Antibody mutations at the surface of a single-stranded DNA-binding protein

The target was a single-stranded DNA-binding protein, with this sequence: MKITITSQHVNEKHWEKQGRSGIIRTQEASAETPKFRQTVRLDLGKEPPYENGVYEYNLEDNVAVNRYGDFELPRKPTLVRVDKPAQGVQQPPKAA

The starting antibody Fv, with heavy (H:) and light (L:) chains each numbered sequentially, was: VH: QVQLVQSGAEVKKPGSSVKVSCKASGYSFTEYDIHWVRQAPGQGLEWIGWIDPFYDDFEYNEKFKGKATITADESTNTAYMELSSLRSEDTAVYYCARDSLLYAFAYWGQGTLVTVSS VL: DIQMTQSPSTLSASVGDRVTITCRSSQSYTYSNGYTVIEWYQQKPGKAPKLLIYKVSNLLSGVPARFSGSGSGTEFTLTISSLQPDDFATYYCFQEYNKIYTFGQGTKVEVK

Here is the predicted structure of the unmutated complex.
Amino acid sequence: MKITITSQHVNEKHWEKQGRSGIIRTQEASAETPKFRQTVRLDLGKEPPYENGVYEYNLEDNVAVNRYGDFELPRKPTLVRVDKPAQGVQQPPKAA
Amino acid sequence: QVQLVQSGAEVKKPGSSVKVSCKASGYSFTEYDIHWVRQAPGQGLEWIGWIDPFYDDFEYNEKFKGKATITADESTNTAYMELSSLRSEDTAVYYCARDSLLYAFAYWGQGTLVTVSS
Amino acid sequence: DIQMTQSPSTLSASVGDRVTITCRSSQSYTYSNGYTVIEWYQQKPGKAPKLLIYKVSNLLSGVPARFSGSGSGTEFTLTISSLQPDDFATYYCFQEYNKIYTFGQGTKVEVK
């Protein structure tokens, strides 16, 4: 499945429960298969937004079966970037 | 390999508080809930509550609402349980355990003895 | 809340005996897809509990085949077909429903 990210905007949804509060952070992306192209929201947790670019989301690498017999995706997807770096002639990253 | 390592034994006076830590390793900390389970001396297991470290969602056994506060720190891969207004009946071993996809508690911490004595 | 009651509370047995422990819930807690989250734990003194059986009857990998689980509705059993020296321990049943978790009070299996 192809995931395209074109915005660094982080959506924030505030919640309260039993005197405690938090923020759900998401980033919009376009998900594309041969059958559909749809806007999706990627859960960021506390991480920075993904860089703009094109990513591959391998469903078989991400899907599991839970104790109820349901297919379940991880909270944080594994995305593999498949486009070139933004400037095309940049040196490979030196940090591991 | 999944490991849960708890803080050491505590001796506390009545009316004080204690904070027990549970440091997780060997997995993605935010993918699974952390639970706390109590065992008083010579007694059975009692579920206290859980924390979801990804959404910071939580739930408590009704018996422990107002007594226990469960939190998580993603930056250190550590869950915490704080017990307030300690009484002698709070003397117990406290375990952390990781929830799992297929079954509940396959991974447990070693336990932390909290002793409340005057 | 889920109420879980085990019987017997204490069981005296010899090596080679067939052991049966019963767990009863206050009502049936079955998900709409037919699944029931019933588990069995073994605990030895000074150690954390060890999961043996999940989803009523599924044996966890590495658990000896002499352990088995069965039941439905409100009544569930753990069976040890031929008790071994390593099996003297306390056993807990456990149920989850709607992310609320409850242990039975435990059954101590001790040397006769």
């Amino acid at each position: 499945m192809k995931i395209t990210i074109t915005s660094q905007h982080v959506n924030e949804k505030h919640w309260e429960k039993q005197g405690r509060s938090g923020i759900i952070r998401t980033q919009e992306a376009s998900a594309e298969t041969p059958k559909f192209r749809q806007t999706v929201r990627l859960d960021l947790g506390k991480e920075p937004p993904y860089e703009n670019g094109v990513y591959e989301y391998n469903l078989e690498d991400n899907v599991a079966v839970n104790r109820y017999g349901d297919f379940e995706l991880p909270r944080k997807p594994t995305l593999v970037r498949v486009d070139k770096p933004a400037q095309g002639v940049q040196q490979p990253p030196k940090a591991a | 390999q999944v490991q849960l390592v708890q803080s050491g034994a505590e001796v506390k006076k009545p009316g004080s508080s204690v904070k027990v830590s549970c440091k997780a390793s060997g997995y993605s900390f935010t993918e699974y809930d952390i639970h706390w389970v109590r065992q008083a001396p010579g007694q059975g297991l009692e579920w206290i509550g859980w924390i979801d470290p990804f959404y910071d969602d939580f739930e408590y056994n009704e018996k422990f609402k107002g007594k226990a506060t469960i939190t998580a720190d993603e930056s250190t891969n550590t869950a915490y349980m704080e017990l307030s207004s300690l009484r002698s009946e709070d003397t117990a071993v406290y375990y952390c355990a990781r929830d799992s996809l297929l079954y509940a508690f396959a991974y447990w911490g070693q336990g932390t003895l909290v002793t409340v004595s005057s | 809340d889920i109420q879980m009651t085990q019987s017997p509370s204490t069981l005296s047995a010899s090596v080679g005996d067939r052991v049966t422990i019963t767990c009863r819930s206050s009502q049936s807690y079955t998900y709409s897809n037919g699944y029931t989250v019933i588990e069995w734990y073994q605990q030895k003194p000074g150690k954390a509990p060890k999961l043996l059986i999940y989803k009523v009857s599924n044996l966890l990998s590495g658990v000896p085949a002499r352990f088995s689980g069965s039941g439905s509705g409100t009544e569930f059993t753990l069976t040890i077909s031929s008790l071994q020296p390593d099996d003297f321990a306390t056993y807990y049943c456990f149920q989850e429903y709607n992310k609320i978790y409850t242990f039975g009070q435990g059954t101590k299996v001790e040397v006769k």

Every structure and effect described here is a computed prediction, not a measurement.

The first trial made H:L101Q in CDR-H3. The leucine lay against target residues Val65 and Asn66 (target residues carry no prefix), with a main-chain hydrogen bond to Arg67. The modelled interaction got weaker. Glutamine kept that bond and added one to Glu72 but lost Val65, suggesting that a polar contact did not repay the lost hydrophobic packing.

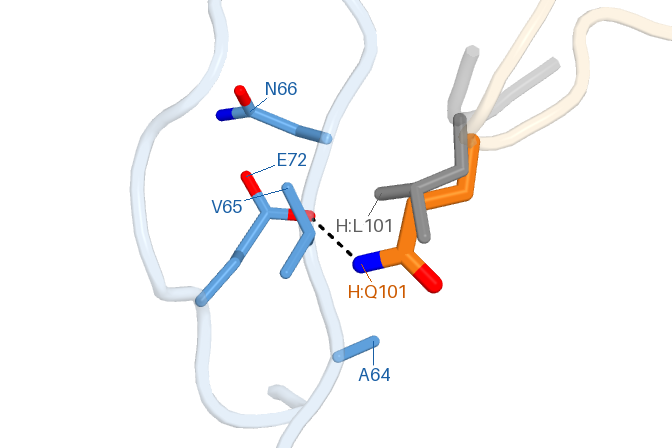
H:L101Q is shown near Val65, Asn66 and Glu72, with the old side chain gray, the new one orange and target residues blue. The close-ups each come from a single predicted structure, whose polar contacts are dashed; only those that persist from model to model count as bonds in the text.

H:I51D/H:F58Y altered CDR-H2. H:Ile51 only grazed Arg20, while H:Phe58 rested on Lys17, Gln18 and Arg20 and hydrogen-bonded to Lys17 through its backbone. Predicted affinity fell sharply. No reliable complex emerged, so neither mutation could be singled out.

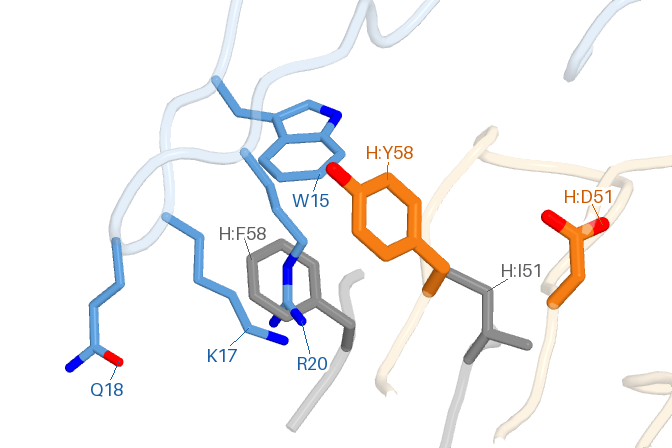
H:I51D/H:F58Y is shown with Trp15, Lys17, Gln18 and Arg20.

H:F58M replaced the same ring, and its packing on Lys17, Gln18 and Arg20, with a flexible chain. The design was predicted to bind far worse. Its placement was uncertain, but hydrophobicity alone seemed insufficient here, and the flat shape of phenylalanine may have mattered.

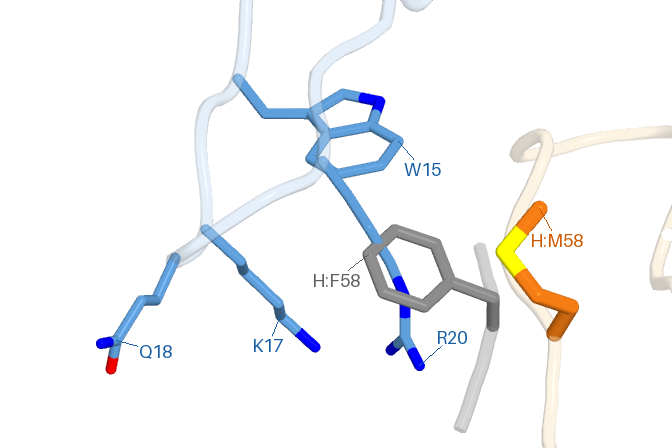
H:F58M is shown with Trp15, Lys17, Gln18 and Arg20.

H:D99E/L:E96Y changed both third CDRs. H:Asp99 formed a salt bridge with Arg67, and L:Glu96 a hydrogen bond with Tyr68. The pair was predicted to be harmful. The new glutamate kept the bridge, and the tyrosine touched both target residues, with its hydrogen bond now going to Arg67. Extra bulk or the loss of an acid near that arginine may have been responsible.

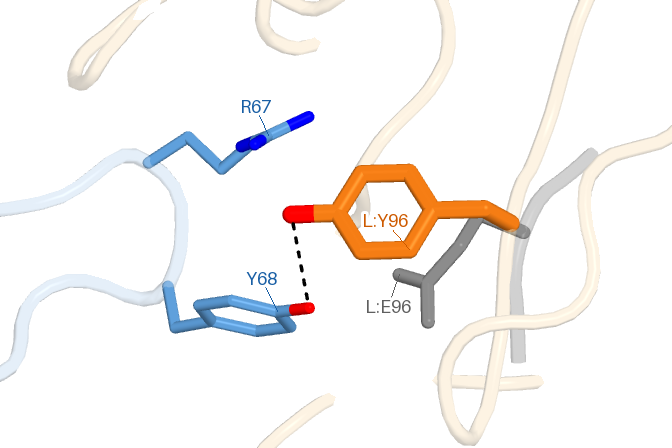
L:E96Y is shown beside Arg67 and Tyr68.

In H:D56L/H:D57E, both mutations fell in CDR-H2. H:Asp56 touched Trp15 and paired with Lys46, while H:Asp57 paired with Lys17. The modelled interaction became much weaker, with no dependable arrangement of the partners. Removing one acid and lengthening the other could each have upset a lysine pairing.

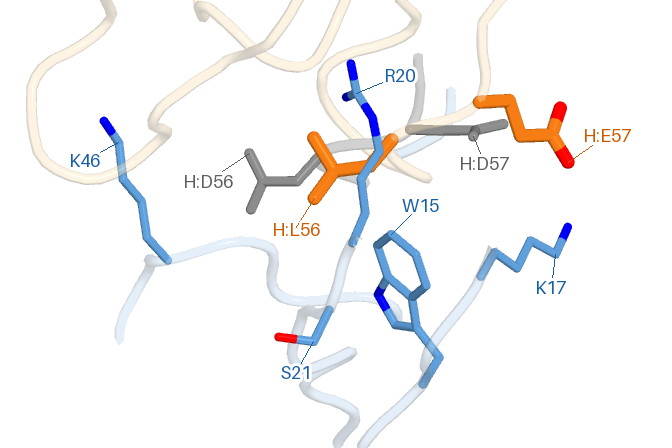
H:D56L/H:D57E is shown near Trp15, Lys17 and Lys46.

H:F54W enlarged a CDR-H2 ring that lay against Asp43, Gly45 and Arg75. Predicted affinity rose, and this design became the parent sequence. Tryptophan kept those contacts, reached Leu44 and Lys76, and hydrogen-bonded to Asp43. The indole probably suited this patch because it offers both a broad face and an NH donor, which phenylalanine lacks.

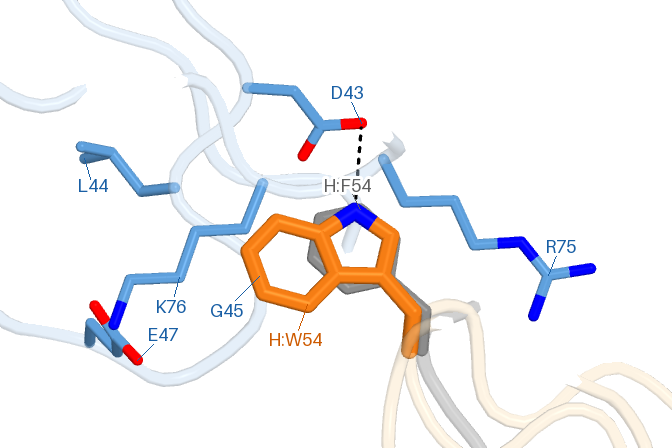
H:F54W is shown among Asp43, Leu44, Gly45, Arg75 and Lys76.

The next trial, H:D52I, replaced a CDR-H2 aspartate that formed a salt bridge with Arg75. The result was inferior by the score. Isoleucine merely leaned on the arginine, and nearby H:Thr30 and H:Glu31 lost their hydrogen bonds to that residue. A hydrocarbon side chain seemed a poor fit in this polar network.

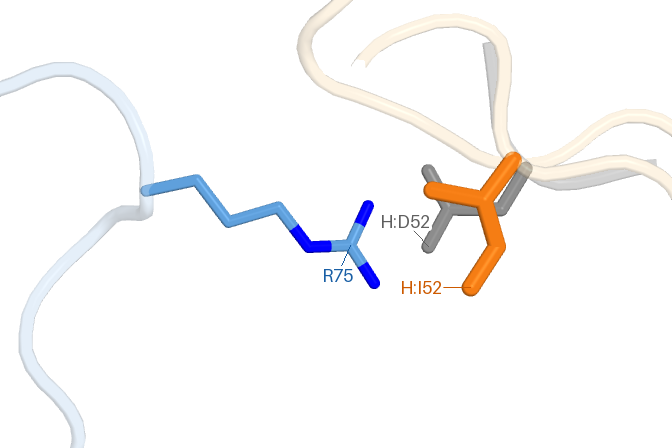
H:D52I is shown beside Arg75.

H:L102F/L:Y35W enlarged two side chains. H:Leu102 in CDR-H3 brushed Val65, Asn66 and Arg67, while L:Tyr35 in CDR-L1 covered Arg67, Tyr68 and Gly69. The design was predicted to bind worse. Phenylalanine settled against Asn66 and Arg67, and tryptophan kept the tyrosine's partners, but H:Leu101 lost Val65. As in the first trial, that loss accompanied a decline, though its role was unproven.

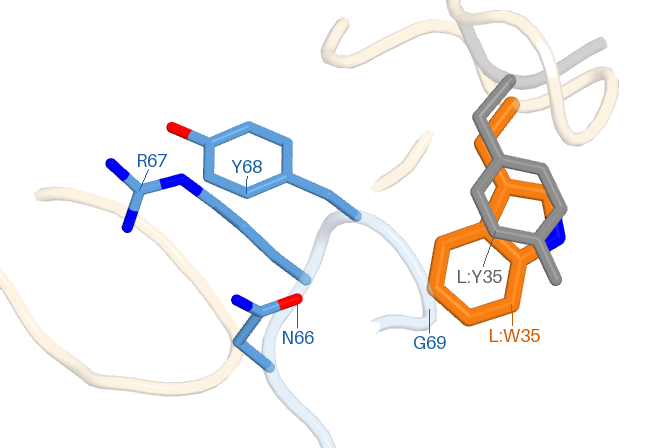
L:Y35W is shown with Asn66, Arg67, Tyr68 and Gly69.

H:W54S put a small side chain in place of the indole that bonded to Asp43 and spanned Leu44, Gly45, Arg75 and Lys76. The mutation was predicted to be very harmful. No trustworthy complex was obtained, presumably because serine could cover little of this surface.

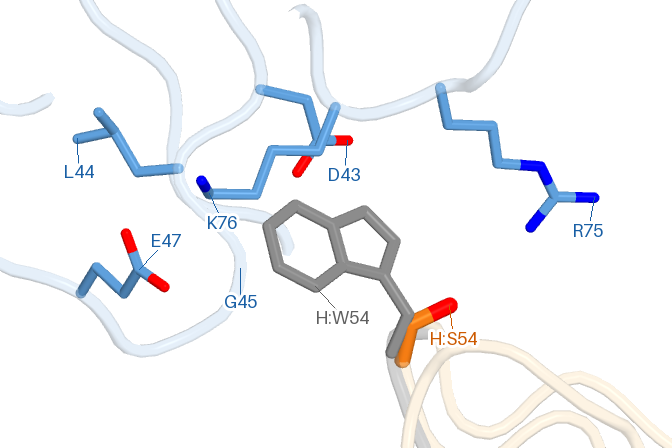
H:W54S is shown with Asp43, Leu44, Gly45, Arg75 and Lys76.

H:Y103F removed the hydroxyl from a CDR-H3 residue that scarcely reached Arg67. The change was predicted to be harmless but brought no clear gain, and was not kept. Phenylalanine remained just as peripheral, so the hydroxyl apparently contributed little.

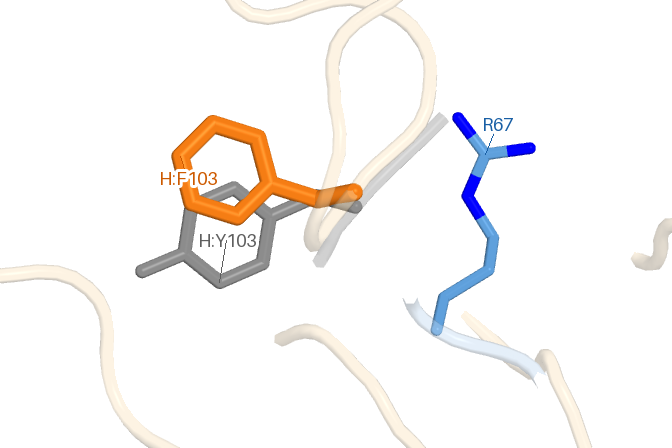
H:Y103F is shown near Arg67.

H:D33N/L:Y31R changed the first CDR of each chain. H:Asp33 had a salt bridge to Arg75, and L:Tyr31 lay against Tyr68. The modelled interaction grew stronger, and both mutations entered the parent sequence. Asparagine held Arg75 by a hydrogen bond, arginine still packed on Tyr68, and L:Glu96 gained a salt bridge to Arg67 and packing on Tyr68. This trial alone could not divide the credit.

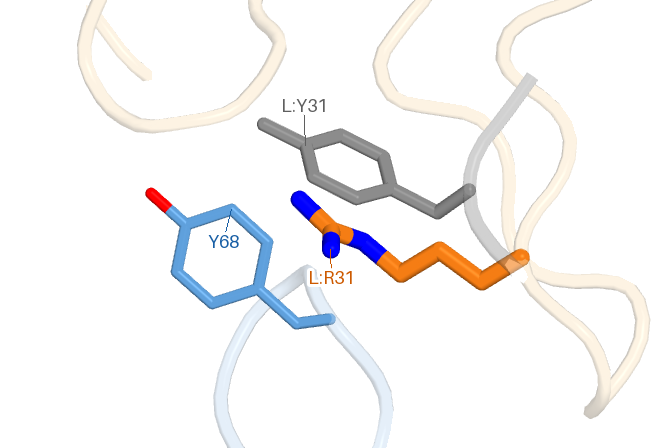
L:Y31R is shown beside Tyr68.

H:N33D then restored the acid where asparagine hydrogen-bonded to Arg75. Predicted affinity was essentially unchanged, and the parent sequence kept asparagine. The salt bridge returned without evident benefit, so either polar residue served. The preceding gain therefore probably came from L:Y31R, perhaps through a cation-π interaction with Tyr68 or the added contacts of L:Glu96.

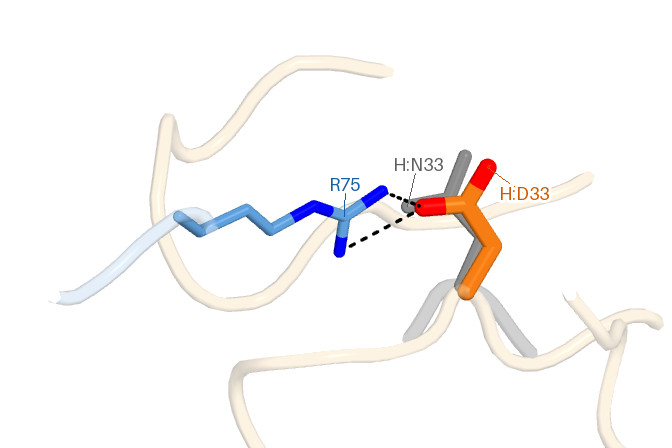
H:N33D is shown beside Arg75.

H:D56F exchanged the aspartate paired with Lys46 for an aromatic ring. The design was far inferior by the score. Phenylalanine touched Ile23 and Lys46, but the salt bridge disappeared, as did hydrogen bonds from H:Pro53 to Lys46, H:Phe58 to Lys17 and H:Tyr60 to Arg20. Together with the earlier variant carrying leucine here, this suggested that the acid helped position the whole loop.

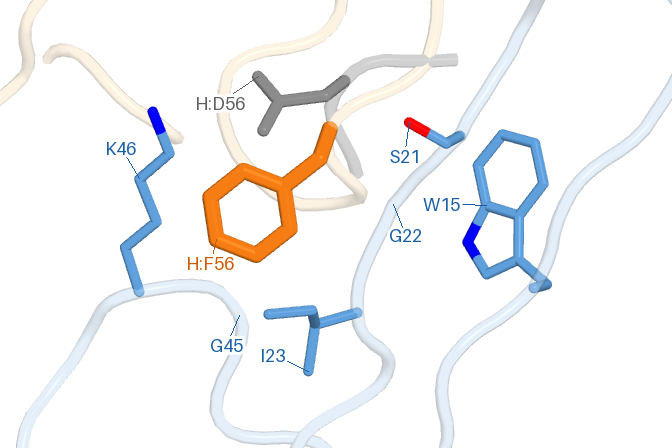
H:D56F is shown near Trp15, Ile23 and Lys46.

H:W54M substituted a flexible, nonpolar chain for the tryptophan that bonded to Asp43 and covered the adjoining patch. The modelled interaction weakened. Methionine still met Asp43, Gly45, Arg75 and Lys76 but lost Leu44 and the hydrogen bond. Phenylalanine had lacked the same two contacts, supporting the inference that they gave tryptophan its advantage.

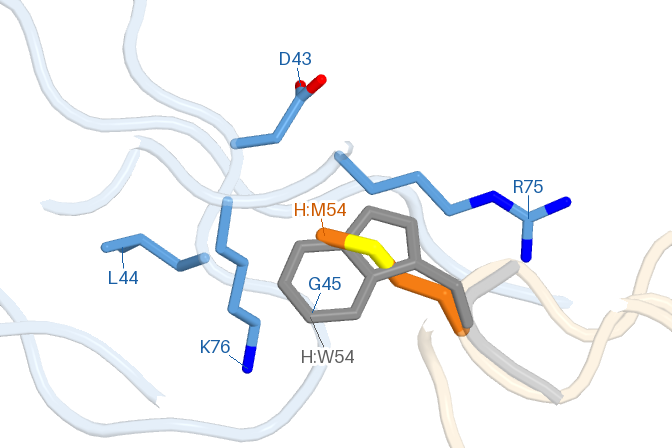
H:W54M is shown among Asp43, Leu44, Gly45, Arg75 and Lys76.

H:A104E introduced an acid in CDR-H3, where alanine made only glancing contact with Arg67. Predicted affinity fell. The glutamate formed a salt bridge with Arg67, but L:Glu96 lost its own, and H:Asn33 and H:Glu31 each lost a contact with Arg75. The new acid seemed to compete for an arginine that already had partners.

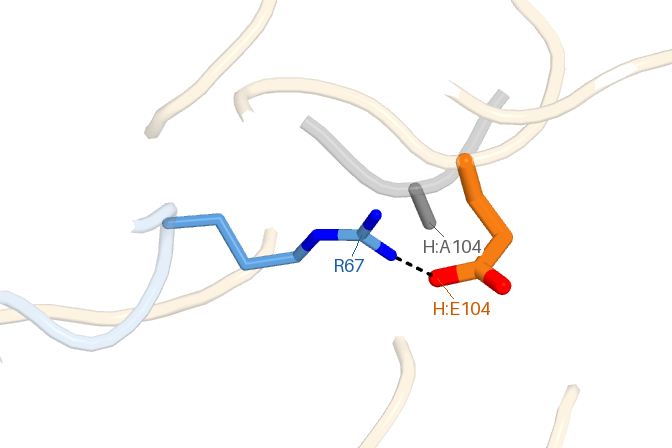
H:A104E is shown beside Arg67.

H:F58N/H:S100D replaced the ring resting on Lys17, Gln18 and Arg20, along with a CDR-H3 serine whose backbone bonded to Arg67. The combination was predicted to bind worse. Aspartate kept the backbone bond, but asparagine only skimmed Arg20, H:Asp57 switched from Lys17 to Arg20, and H:Tyr60 lost its bond to Arg20. Loss of the ring was a plausible cause, although the added acid may also have counted. The contacts did not explain why the decline was milder than with H:F58M.

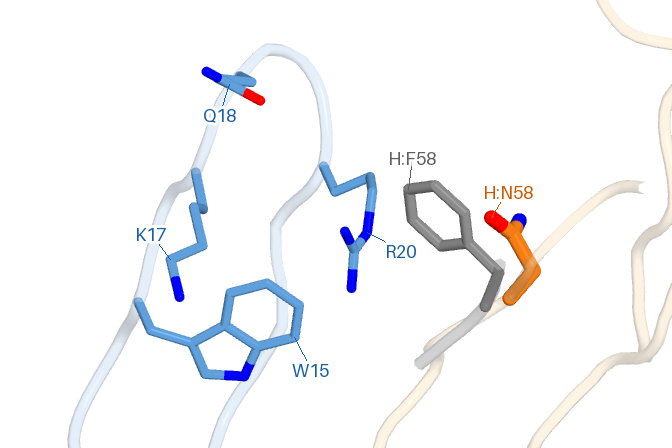
H:F58N is shown with Trp15, Lys17, Gln18 and Arg20.

H:D52N/H:Y55S altered two CDR-H2 residues. H:Asp52 formed a salt bridge with Arg75, and H:Tyr55 packed against and hydrogen-bonded to Asp43. The pair was predicted to be helpful and joined the parent sequence. Asparagine hydrogen-bonded to Arg75, as isoleucine could not, while serine gave up Asp43 and just brushed Trp15. Elsewhere, H:Glu31 gained a hydrogen bond to the Lys76 backbone and H:Glu59 one to Gln18. The loop may have settled more favorably, but neither mutation was tested alone.

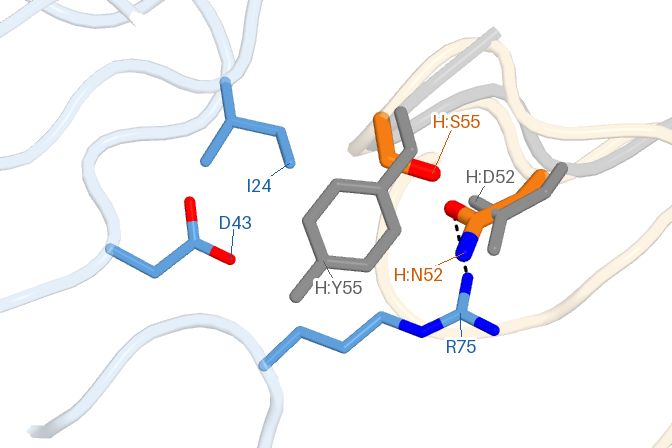
H:D52N/H:Y55S is shown near Ile24, Asp43 and Arg75.

This design was the best overall, carrying H:D33N/H:D52N/H:F54W/H:Y55S/L:Y31R. It was predicted to bind far better than the starting antibody, with a confidently modelled interface. Its sequence was: VH: QVQLVQSGAEVKKPGSSVKVSCKASGYSFTEYNIHWVRQAPGQGLEWIGWINPWSDDFEYNEKFKGKATITADESTNTAYMELSSLRSEDTAVYYCARDSLLYAFAYWGQGTLVTVSS VL: DIQMTQSPSTLSASVGDRVTITCRSSQSYTRSNGYTVIEWYQQKPGKAPKLLIYKVSNLLSGVPARFSGSGSGTEFTLTISSLQPDDFATYYCFQEYNKIYTFGQGTKVEVK

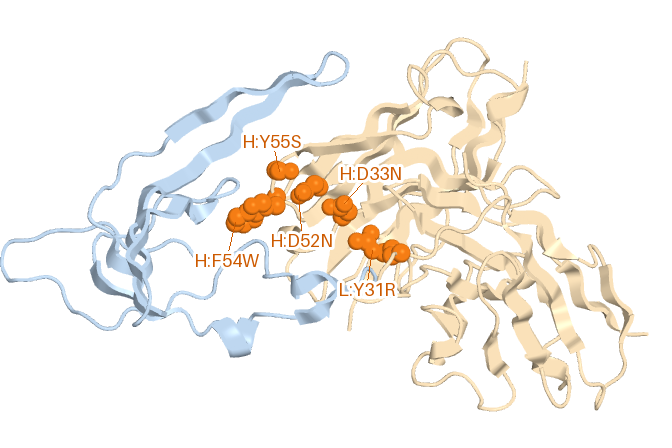
The final complex is shown with the target pale blue, the binder pale orange and the side chains that differ from the start as orange spheres.

On this target, the predictions favored tryptophan at H:54, broad enough to cover Leu44, Gly45, Arg75 and Lys76 while donating a hydrogen bond to Asp43. Around Arg75 they favored polar side chains at H:33 and H:52, where neutral asparagines could serve. The patch formed by Lys17, Gln18, Arg20 and Lys46 was best met by aspartate at H:56 and phenylalanine at H:58, with H:Asp57 pairing with Lys17.

At the Arg67 and Tyr68 loop, the favored set was leucine at H:101, the existing acids H:Asp99 and L:Glu96, and arginine at L:31. The predictions argued against hydrophobic replacements at H:52 or H:56, smaller side chains at H:54, loss of the H:58 phenylalanine, and further acids or paired bulky substitutions around Arg67. A new contact was often a poor bargain when it came at the expense of an existing one.